The target is a polyketide cyclase/dehydrase from Dermatophilaceae.

Target sequence: MAEFSVARSVHIEAPPSRVHDLIDDLRHWEHWSPWNDLDPDMRHHYTGPERGVGARHTWTGNKTAGEGSMEITASSRSEVDLQLVFVRPFPARQRARFDIVPAGGGTDVTWTMTGRQNLVGKLFFVVMRMDKRLGGDFEKGLARLKTLAQS

Starting binder sequence: DDDDEEEDKAIAAAFKLMAELREKIEKNGEAGVQPAIYLYFDFASDPDGDKEEMEKALKEMIEYLEKNQ

A model of the two together, with the target as the first chain:
């Protein structure tokens, strides 16, 4: 089974613990997530622990923003893993990972999304330029995360 | 061999619909990008997906984008 991977990185001039906190607490995502722009009236629901493994965020938005949830499945000083479940417009399941690495006086963050990919998915990935599209969302979110962490 | 031929037919049909979908997304700008990402997640998450359901999903997304232009 082939797998796809889309990843983008940013350097943030803030301590790794600050960056980790902004990712590990899903409520903070409302301030940096690239997908917040899709629906200004998006509903957010948080369940489970306030942060760390088991923390869960469910969103319900308009036609563009869709509906889904994400849950932290692993969290350490250097890594946050999430399971994403999309419900609307189409069902899907994906995994996301943030790697948080001390770098000089700051932090290097890599946001990676991976998943399994059948032959049609590979074709879709290429034809639709999904690395650029999804990666562009990651770049926007990471830039916002940087601004927030450095503020 | 038969598996290869069936796979080639599925690829050709999917390619045609995907090219049409890409064109519609480009006309819609940012509003079209998120539906394409969700459609990709649908295909990527279901390795055993029904080819007829795939074709239906692509056509529905094209129609969705036409209505929201």
């Amino acid at each position: 089974m082939a797998e796809f991977s889309v990843a983008r990185s940013v350097h943030i001039e803030a301590p790794p613990s600050r960056v980790h906190d902004l990712i590990d607490d899903l409520r903070h995502w409302e301030h940096w997530s690239p997908w917040n722009d899709l629906d200004p009236d998006m509903r957010h629901h948080y369940t489970g622990p306030e942060r760390g493994v088991g923390a869960r965020h469910t969103w319900t938005g308009n036609k563009t923003a869709g509906e889904g949830s994400m849950e932290i499945t692993a969290s350490s000083r250097s890594e946050v893993d999430l399971q994403l479940v999309f419900v609307r417009p189409f069902p899907a399941r994906q995994r996301a990972r943030f790697d948080i690495v001390p770098a000089g006086g700051g932090t290097d963050v890599t946001w990676t999304m991976t998943g399994r990919q059948n032959l049609v998915g590979k074709l879709f990935f290429v034809v639709m330029r999904m690395d650029k599209r999804l990666g562009g969302d990651f770049e926007k979110g990471l830039a916002r995360l940087k601004t927030l962490a450095q503020s | 061999d038969d598996d290869d031929e069936e796979e080639d037919k599925a690829i050709a049909a999917a390619f045609k619909l995907m090219a049409e979908l890409r064109e519609k997304i480009e006309k819609n700008g940012e509003a079209g990008v998120q539906p394409a990402i969700y459609l990709y997640f649908d295909f990527a998450s279901d390795p055993d997906g029904d080819k007829e359901e795939m074709e239906k999903a692509l056509k529905e997304m094209i129609e969705y984008l036409e209505k929201n232009q």

All structures and effects on binding are a model's predictions, not measured results.

Trial 1 makes Q34F/Y38N/Y40F/N44's precursor change, A44N, all in the binder's second helix. Q34 touches target L38 and T64, Y38 and Y40 form hydrogen bonds to the target's A65 backbone and Q117 respectively, and A44 meets target F4. On this prediction, the substitutions would make binding stronger, and the variant becomes the incumbent, the best design so far. F34 settles among target W35, L38, A65 and F86, while N38 bonds to the target's F90 backbone. F40 loses the Q117 bond but stays against target F4, F124, F125 and M130, and N44 still meets F4. Added hydrophobic burial may help, though no substitution is isolated.

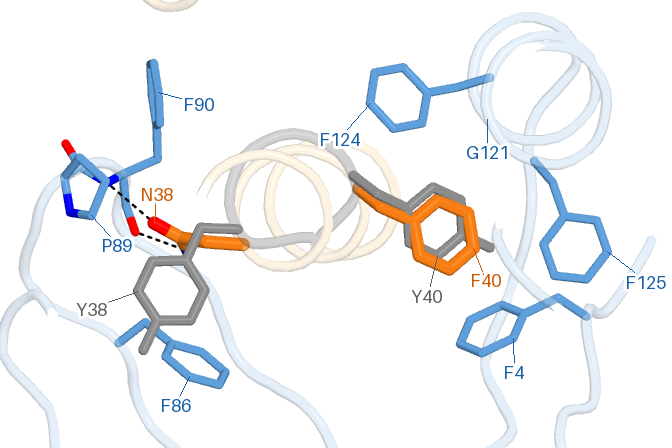
Y40F and Y38N near target F4, F90 and F124, with old side chains gray, new ones orange and target residues blue. Here and below, any dashes link polar atoms that lie close in one sampled model; the discussion ignores those that don't recur across predictions.

Trial 2 makes F34I/F40V, replacing the rings beside target W35 and F124. Predicted binding deteriorates sharply. The model cannot place the binder reliably, so the new contacts are unknown. Smaller, branched side chains probably underfill these hydrophobic sites.

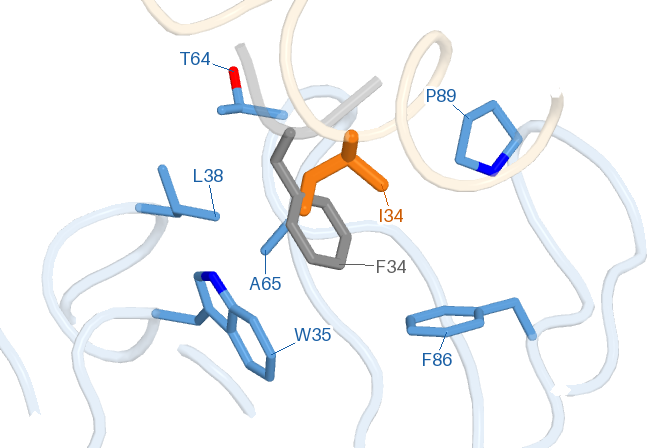
F34I near target W35, L38 and F86.

Trial 3 makes P35V/D48E. P35, in helix 2, touches target T64; loop residue D48 has no lasting partner. With these substitutions, the binder is expected to outbind the incumbent, and it takes over. V35 keeps the same neighbor and E48 finds none, so their contacts do not explain the gain. Removing proline may steady the helix.

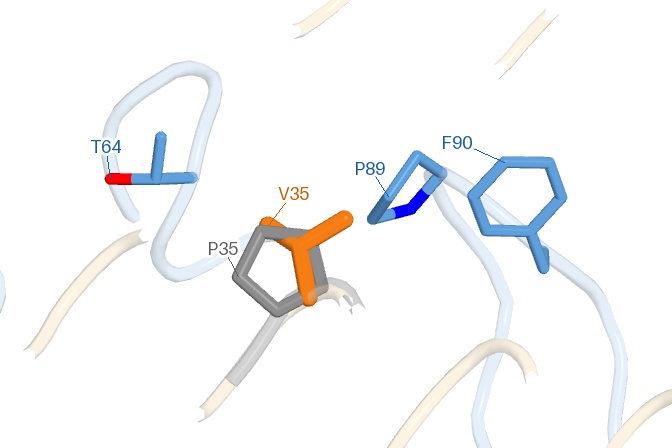
P35V near target T64, P89 and F90.

Trial 4 makes E26K/K51F, in helices 1 and 3, where neither residue consistently touches the target. The predicted verdict is a greatly improved binder, and both substitutions are carried forward. K26 remains unengaged, but F51 reaches target L119, V120 and L123. Covering this nonpolar patch is the likeliest source of the gain.

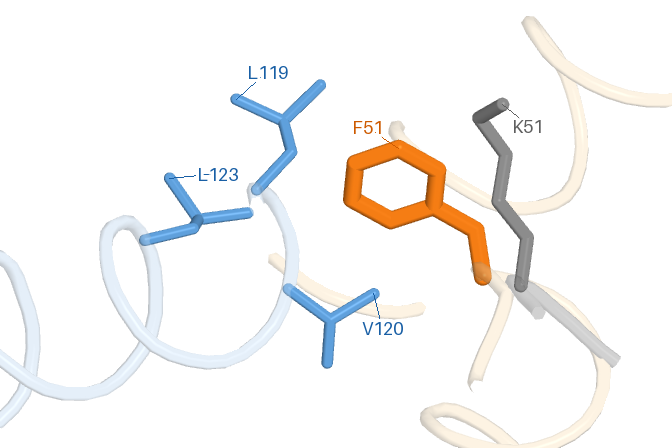
K51F near target L119, V120 and L123.

Trial 5 makes N38Q/S45E in helix 2, where N38 and S45 bond to the backbone of target F90 and R93 respectively. Modelled target engagement is reduced relative to the incumbent. E45 preserves its bond, whereas Q38 loses contact with F90 altogether. The extra methylene may carry the amide past its partner.

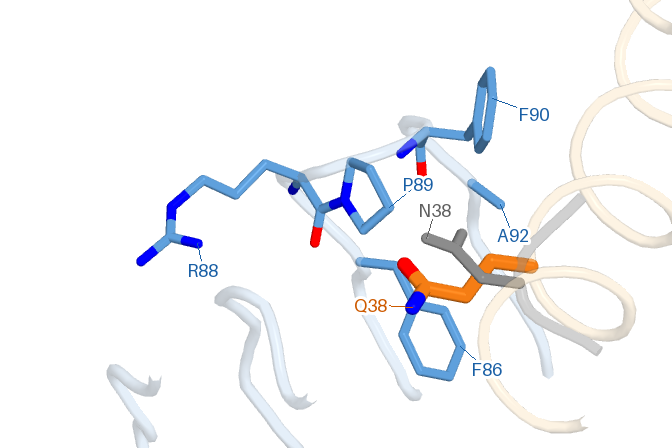
N38Q near target F86, P89 and F90.

Trial 6 makes L21I/I25Q in helix 1. L21 lies against target F124 and M128, and I25 against target R133. If we introduce this pair, we expect looser binding. I21 retains only M128, and Q25 hydrogen-bonds to R133. A probably exposed polar bond may be poor compensation for lost nonpolar contact.

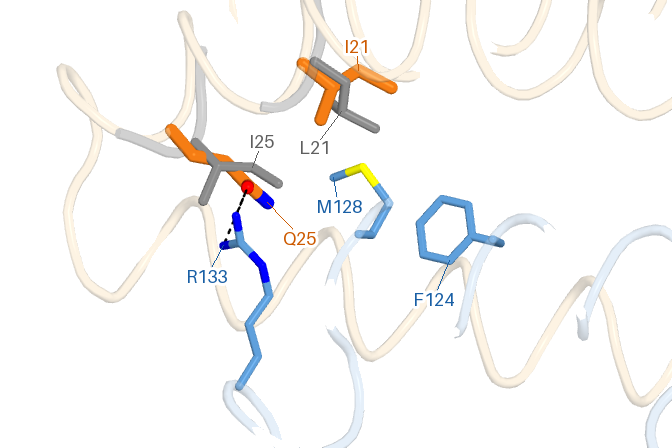
L21I and I25Q near target F124, M128 and R133.

Trial 7 makes F34Y/F51W, enlarging the rings beside target W35 and L119. On this prediction, the pair would make binding much weaker. Y34 adds target T64 but gains no hydrogen bond for its hydroxyl, and W51 loses L119. Helix 1 also sheds contacts, suggesting that the extra bulk disturbs the fit.

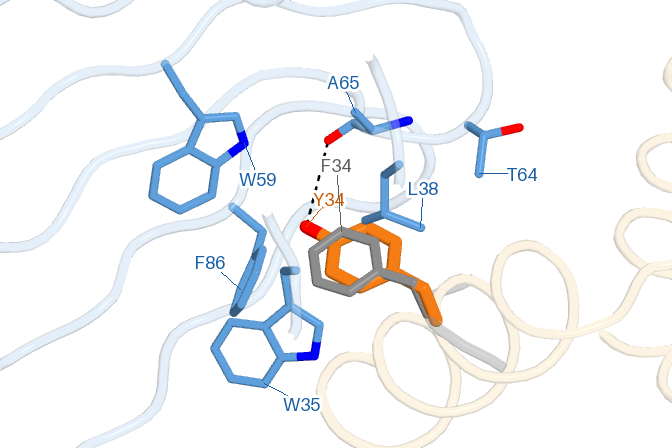
F34Y near target W35, L38 and T64.

Trial 8 makes F41I/N44A in helix 2. F41 sits among target F86, Q94, M113 and L134, and N44 touches target F4. Computed binding deteriorates markedly. I41 shifts toward target A92 and R93, losing F86 and L134, while A44 only grazes target R116 to N118. Isoleucine's branch near the backbone may suit this pocket poorly.

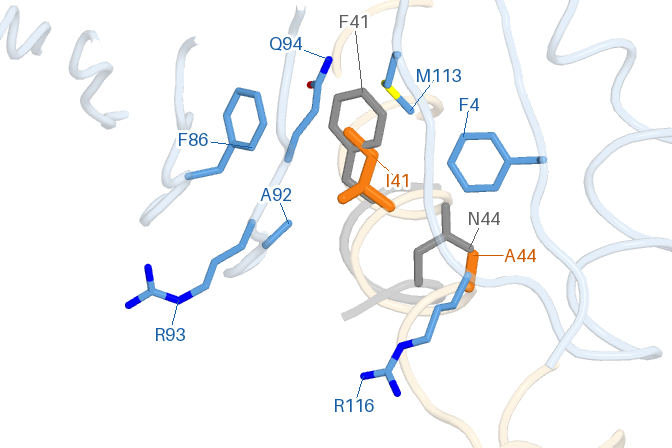
F41I and N44A near target F4, F86 and M113.

Trial 9 makes F41L/G49Q, changing the same pocket residue and a loop glycine that brushes target N118 and V120. With these substitutions, the binder is predicted to track the incumbent closely, and neither is kept. L41 holds target F86, Q94 and M113, exchanging L134 for F4; Q49 stays peripheral. The pocket apparently needs a suitable hydrophobic shape more than an aromatic ring.

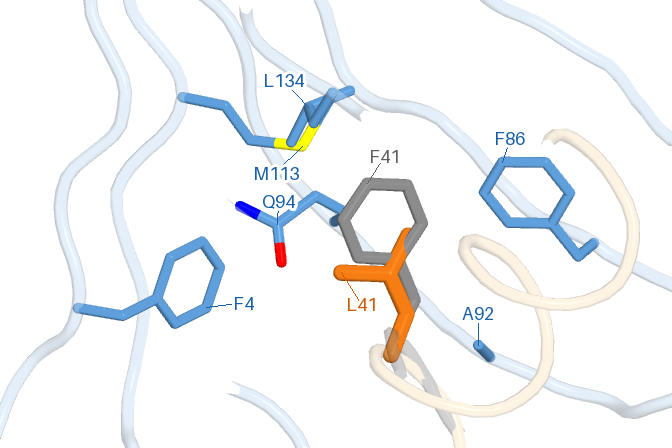
F41L near target F4, F86 and M113.

Trial 10 makes A36M/L39A/F40Y/F51N. In helix 2, A36 skims target F124 and M130, L39 bridges target F90 and F124, and F40 occupies its aromatic pocket; F51 covers the target's L119 patch. The computed verdict is a severely impaired binder. M36 spreads onto target M128 and R133, and Y40 bonds to target Q117 and the G121 backbone. However, A39 loses F124 and N51 nearly leaves the surface. These hydrophobic losses plausibly outweigh the additions.

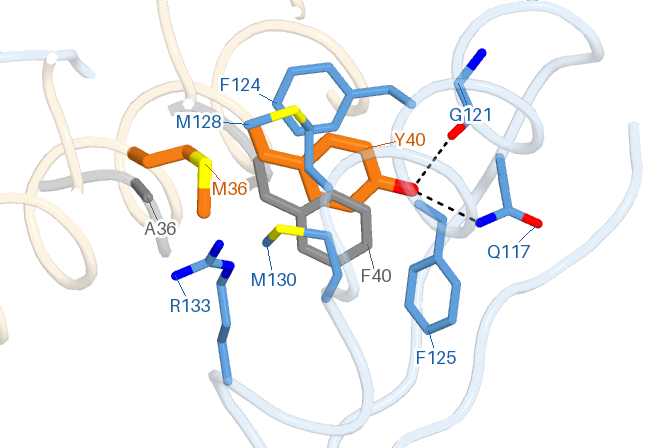
F40Y and A36M near target Q117, F124 and M130.

Trial 11 makes I37R/L65Q. I37, in helix 2, touches target M130 and L134; L65, in helix 3, has no regular target contact. Predicted engagement falls below the incumbent's. R37 keeps both neighbors and forms a salt bridge with target D137, while Q65 remains unengaged. Desolvating a charge beside nonpolar residues may cost more than the bridge returns.

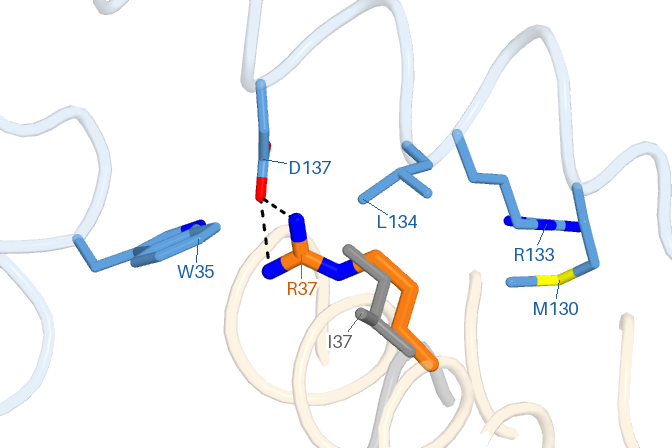
I37R near target M130, L134 and D137.

Trial 12 makes E30Q/F34W/S45Y/M54F. In helix 2, E30 pairs with target K140, F34 adjoins target W35, and S45 bonds to the target's R93 backbone. M54, in helix 3, touches target V120, L123 and F124. With this set, we expect far looser binding. Q30 trades the salt bridge for a hydrogen bond to target D137, and W34 bonds to the target's T64 and A65 backbone. Y45 loses the R93 bond, F54 loses L123, and binder N38 parts from target F90. The larger rings may displace the binder.

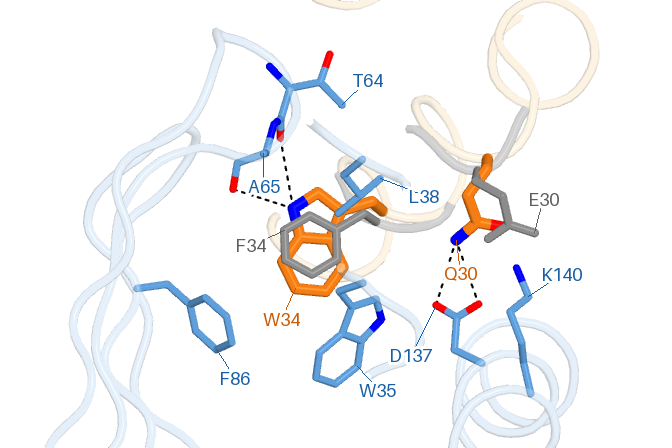
F34W and E30Q near target W35, D137 and K140.

Trial 13 makes A31R/N44A in helix 2, at residues touching target T64 and F4 respectively. On this prediction, the pair would make binding weaker. Both replacements keep those neighbors, and although binder M54 loses target L123, the contacts offer no clear explanation.

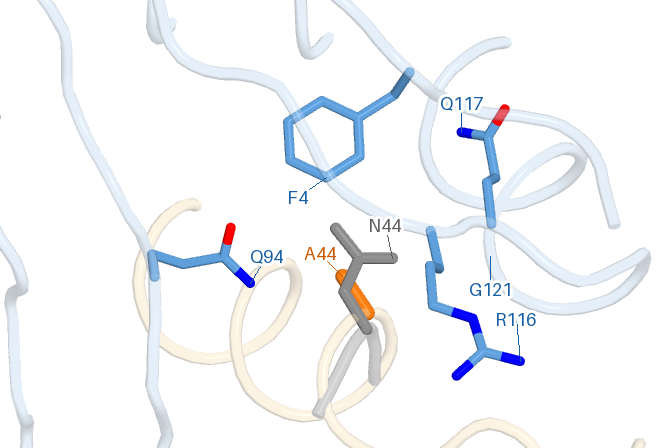
N44A near target F4, R116 and Q117.

Trial 14 makes D42A/Y64F. D42, in helix 2, lies against target F90, and Y64, in helix 3, against target K63 and P89. Modelled binding improves, giving a new incumbent. A42 only brushes target F90 to A92, while F64 adds target T64. Removing a carboxylate and a hydroxyl may ease burial against these loops, though their shares are unknown.

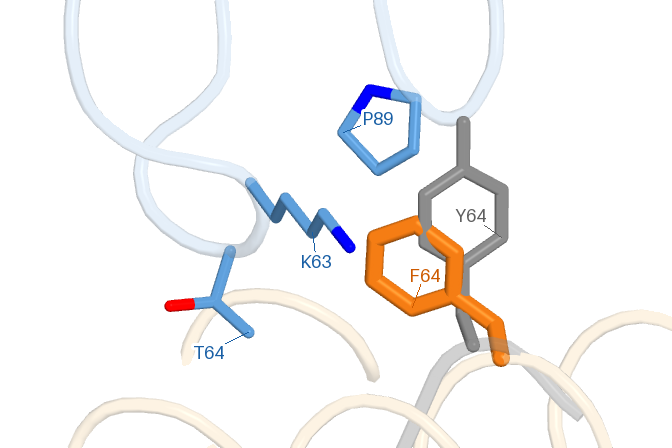
Y64F near target K63, T64 and P89.

Trial 15 makes F40R/F64S, replacing the rings in the target's F4 and F124 pocket and beside its P89. With these substitutions, the binder is expected to underperform the incumbent by far. No dependable binding arrangement emerges. Arginine probably brings an unpaired charge into a hydrophobic pocket, while serine would cover little surface.

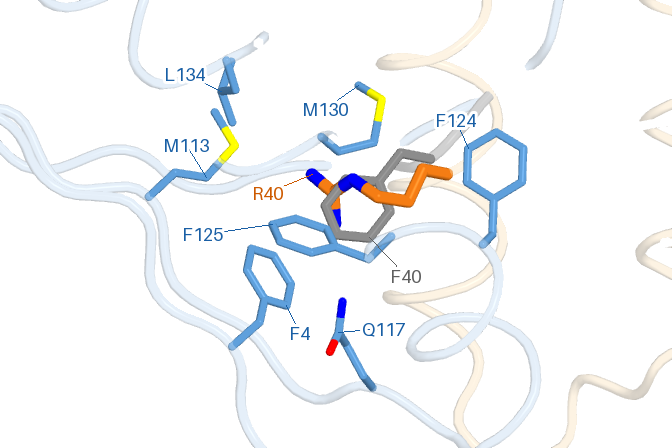
F40R near target F4, F124 and F125.

Trial 16 makes F40V/F43E, changing that pocket residue and its helix 2 neighbor, which touches target V120 and F124. The predicted verdict is a greatly impaired binder. V40 no longer reaches target F4, and E43 has no stable partner. A shortened anchor and a charge facing nonpolar surface probably both contribute.

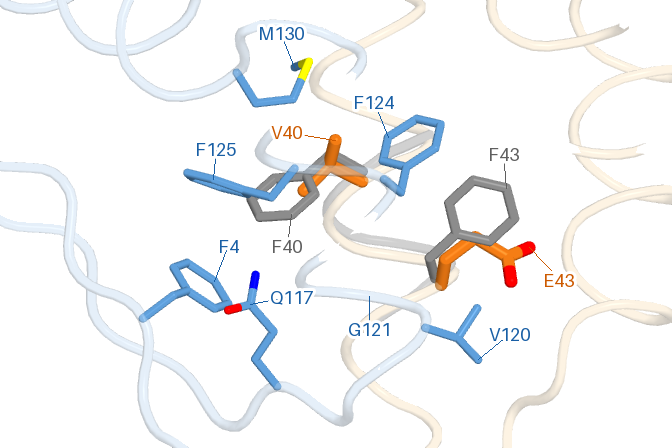
F40V and F43E near target F4, V120 and F124.

The best design is that of trial 14, carrying Q34F/P35V/Y38N/Y40F/D42A/A44N in helix 2, D48E in the following loop, E26K in helix 1 and K51F/Y64F in helix 3. It is predicted to bind far better than the start, with a confidently modelled interface.

Final binder sequence: DDDDEEEDKAIAAAFKLMAELREKIKKNGEAGVFVAINLFFAFNSDPEGDFEEMEKALKEMIEFLEKNQ

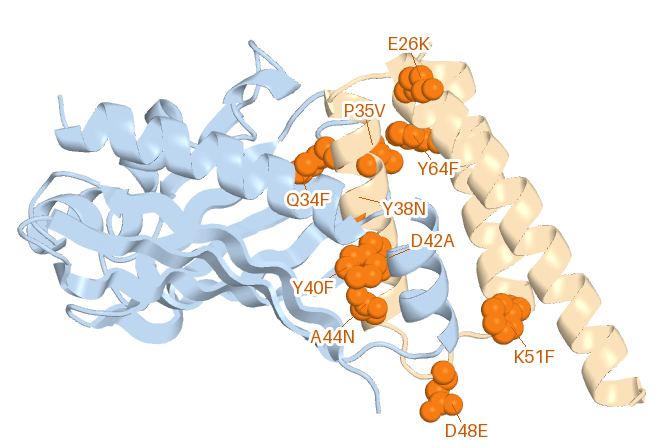
The final complex, with the target pale blue, the binder pale orange and side chains differing from the start as orange spheres.

For this target, the predictions favor well-fitted hydrophobic side chains, centered on binder helix 2. Phenylalanine suits position 34 beside target W35 and L38, and position 40 among target F4, F124, F125 and M130. Position 41 accepts phenylalanine or leucine near target F86 and M113. Binder L21, L39, F43, F51 and M54 cover the target's nonpolar stretch from L119 to M128, while I37 meets target M130 and L134, and F64 meets target P89. Short polar side chains at binder positions 38 and 45 reach the target's backbone at F90 and R93.

Because substitutions came in groups, the cautions are inferences. The predictions disfavor charges at binder positions 37, 40 and 43, small branched residues at 34, 40 and 41, larger rings at 34 and 51, and new polar bonds bought at the expense of hydrophobic fit.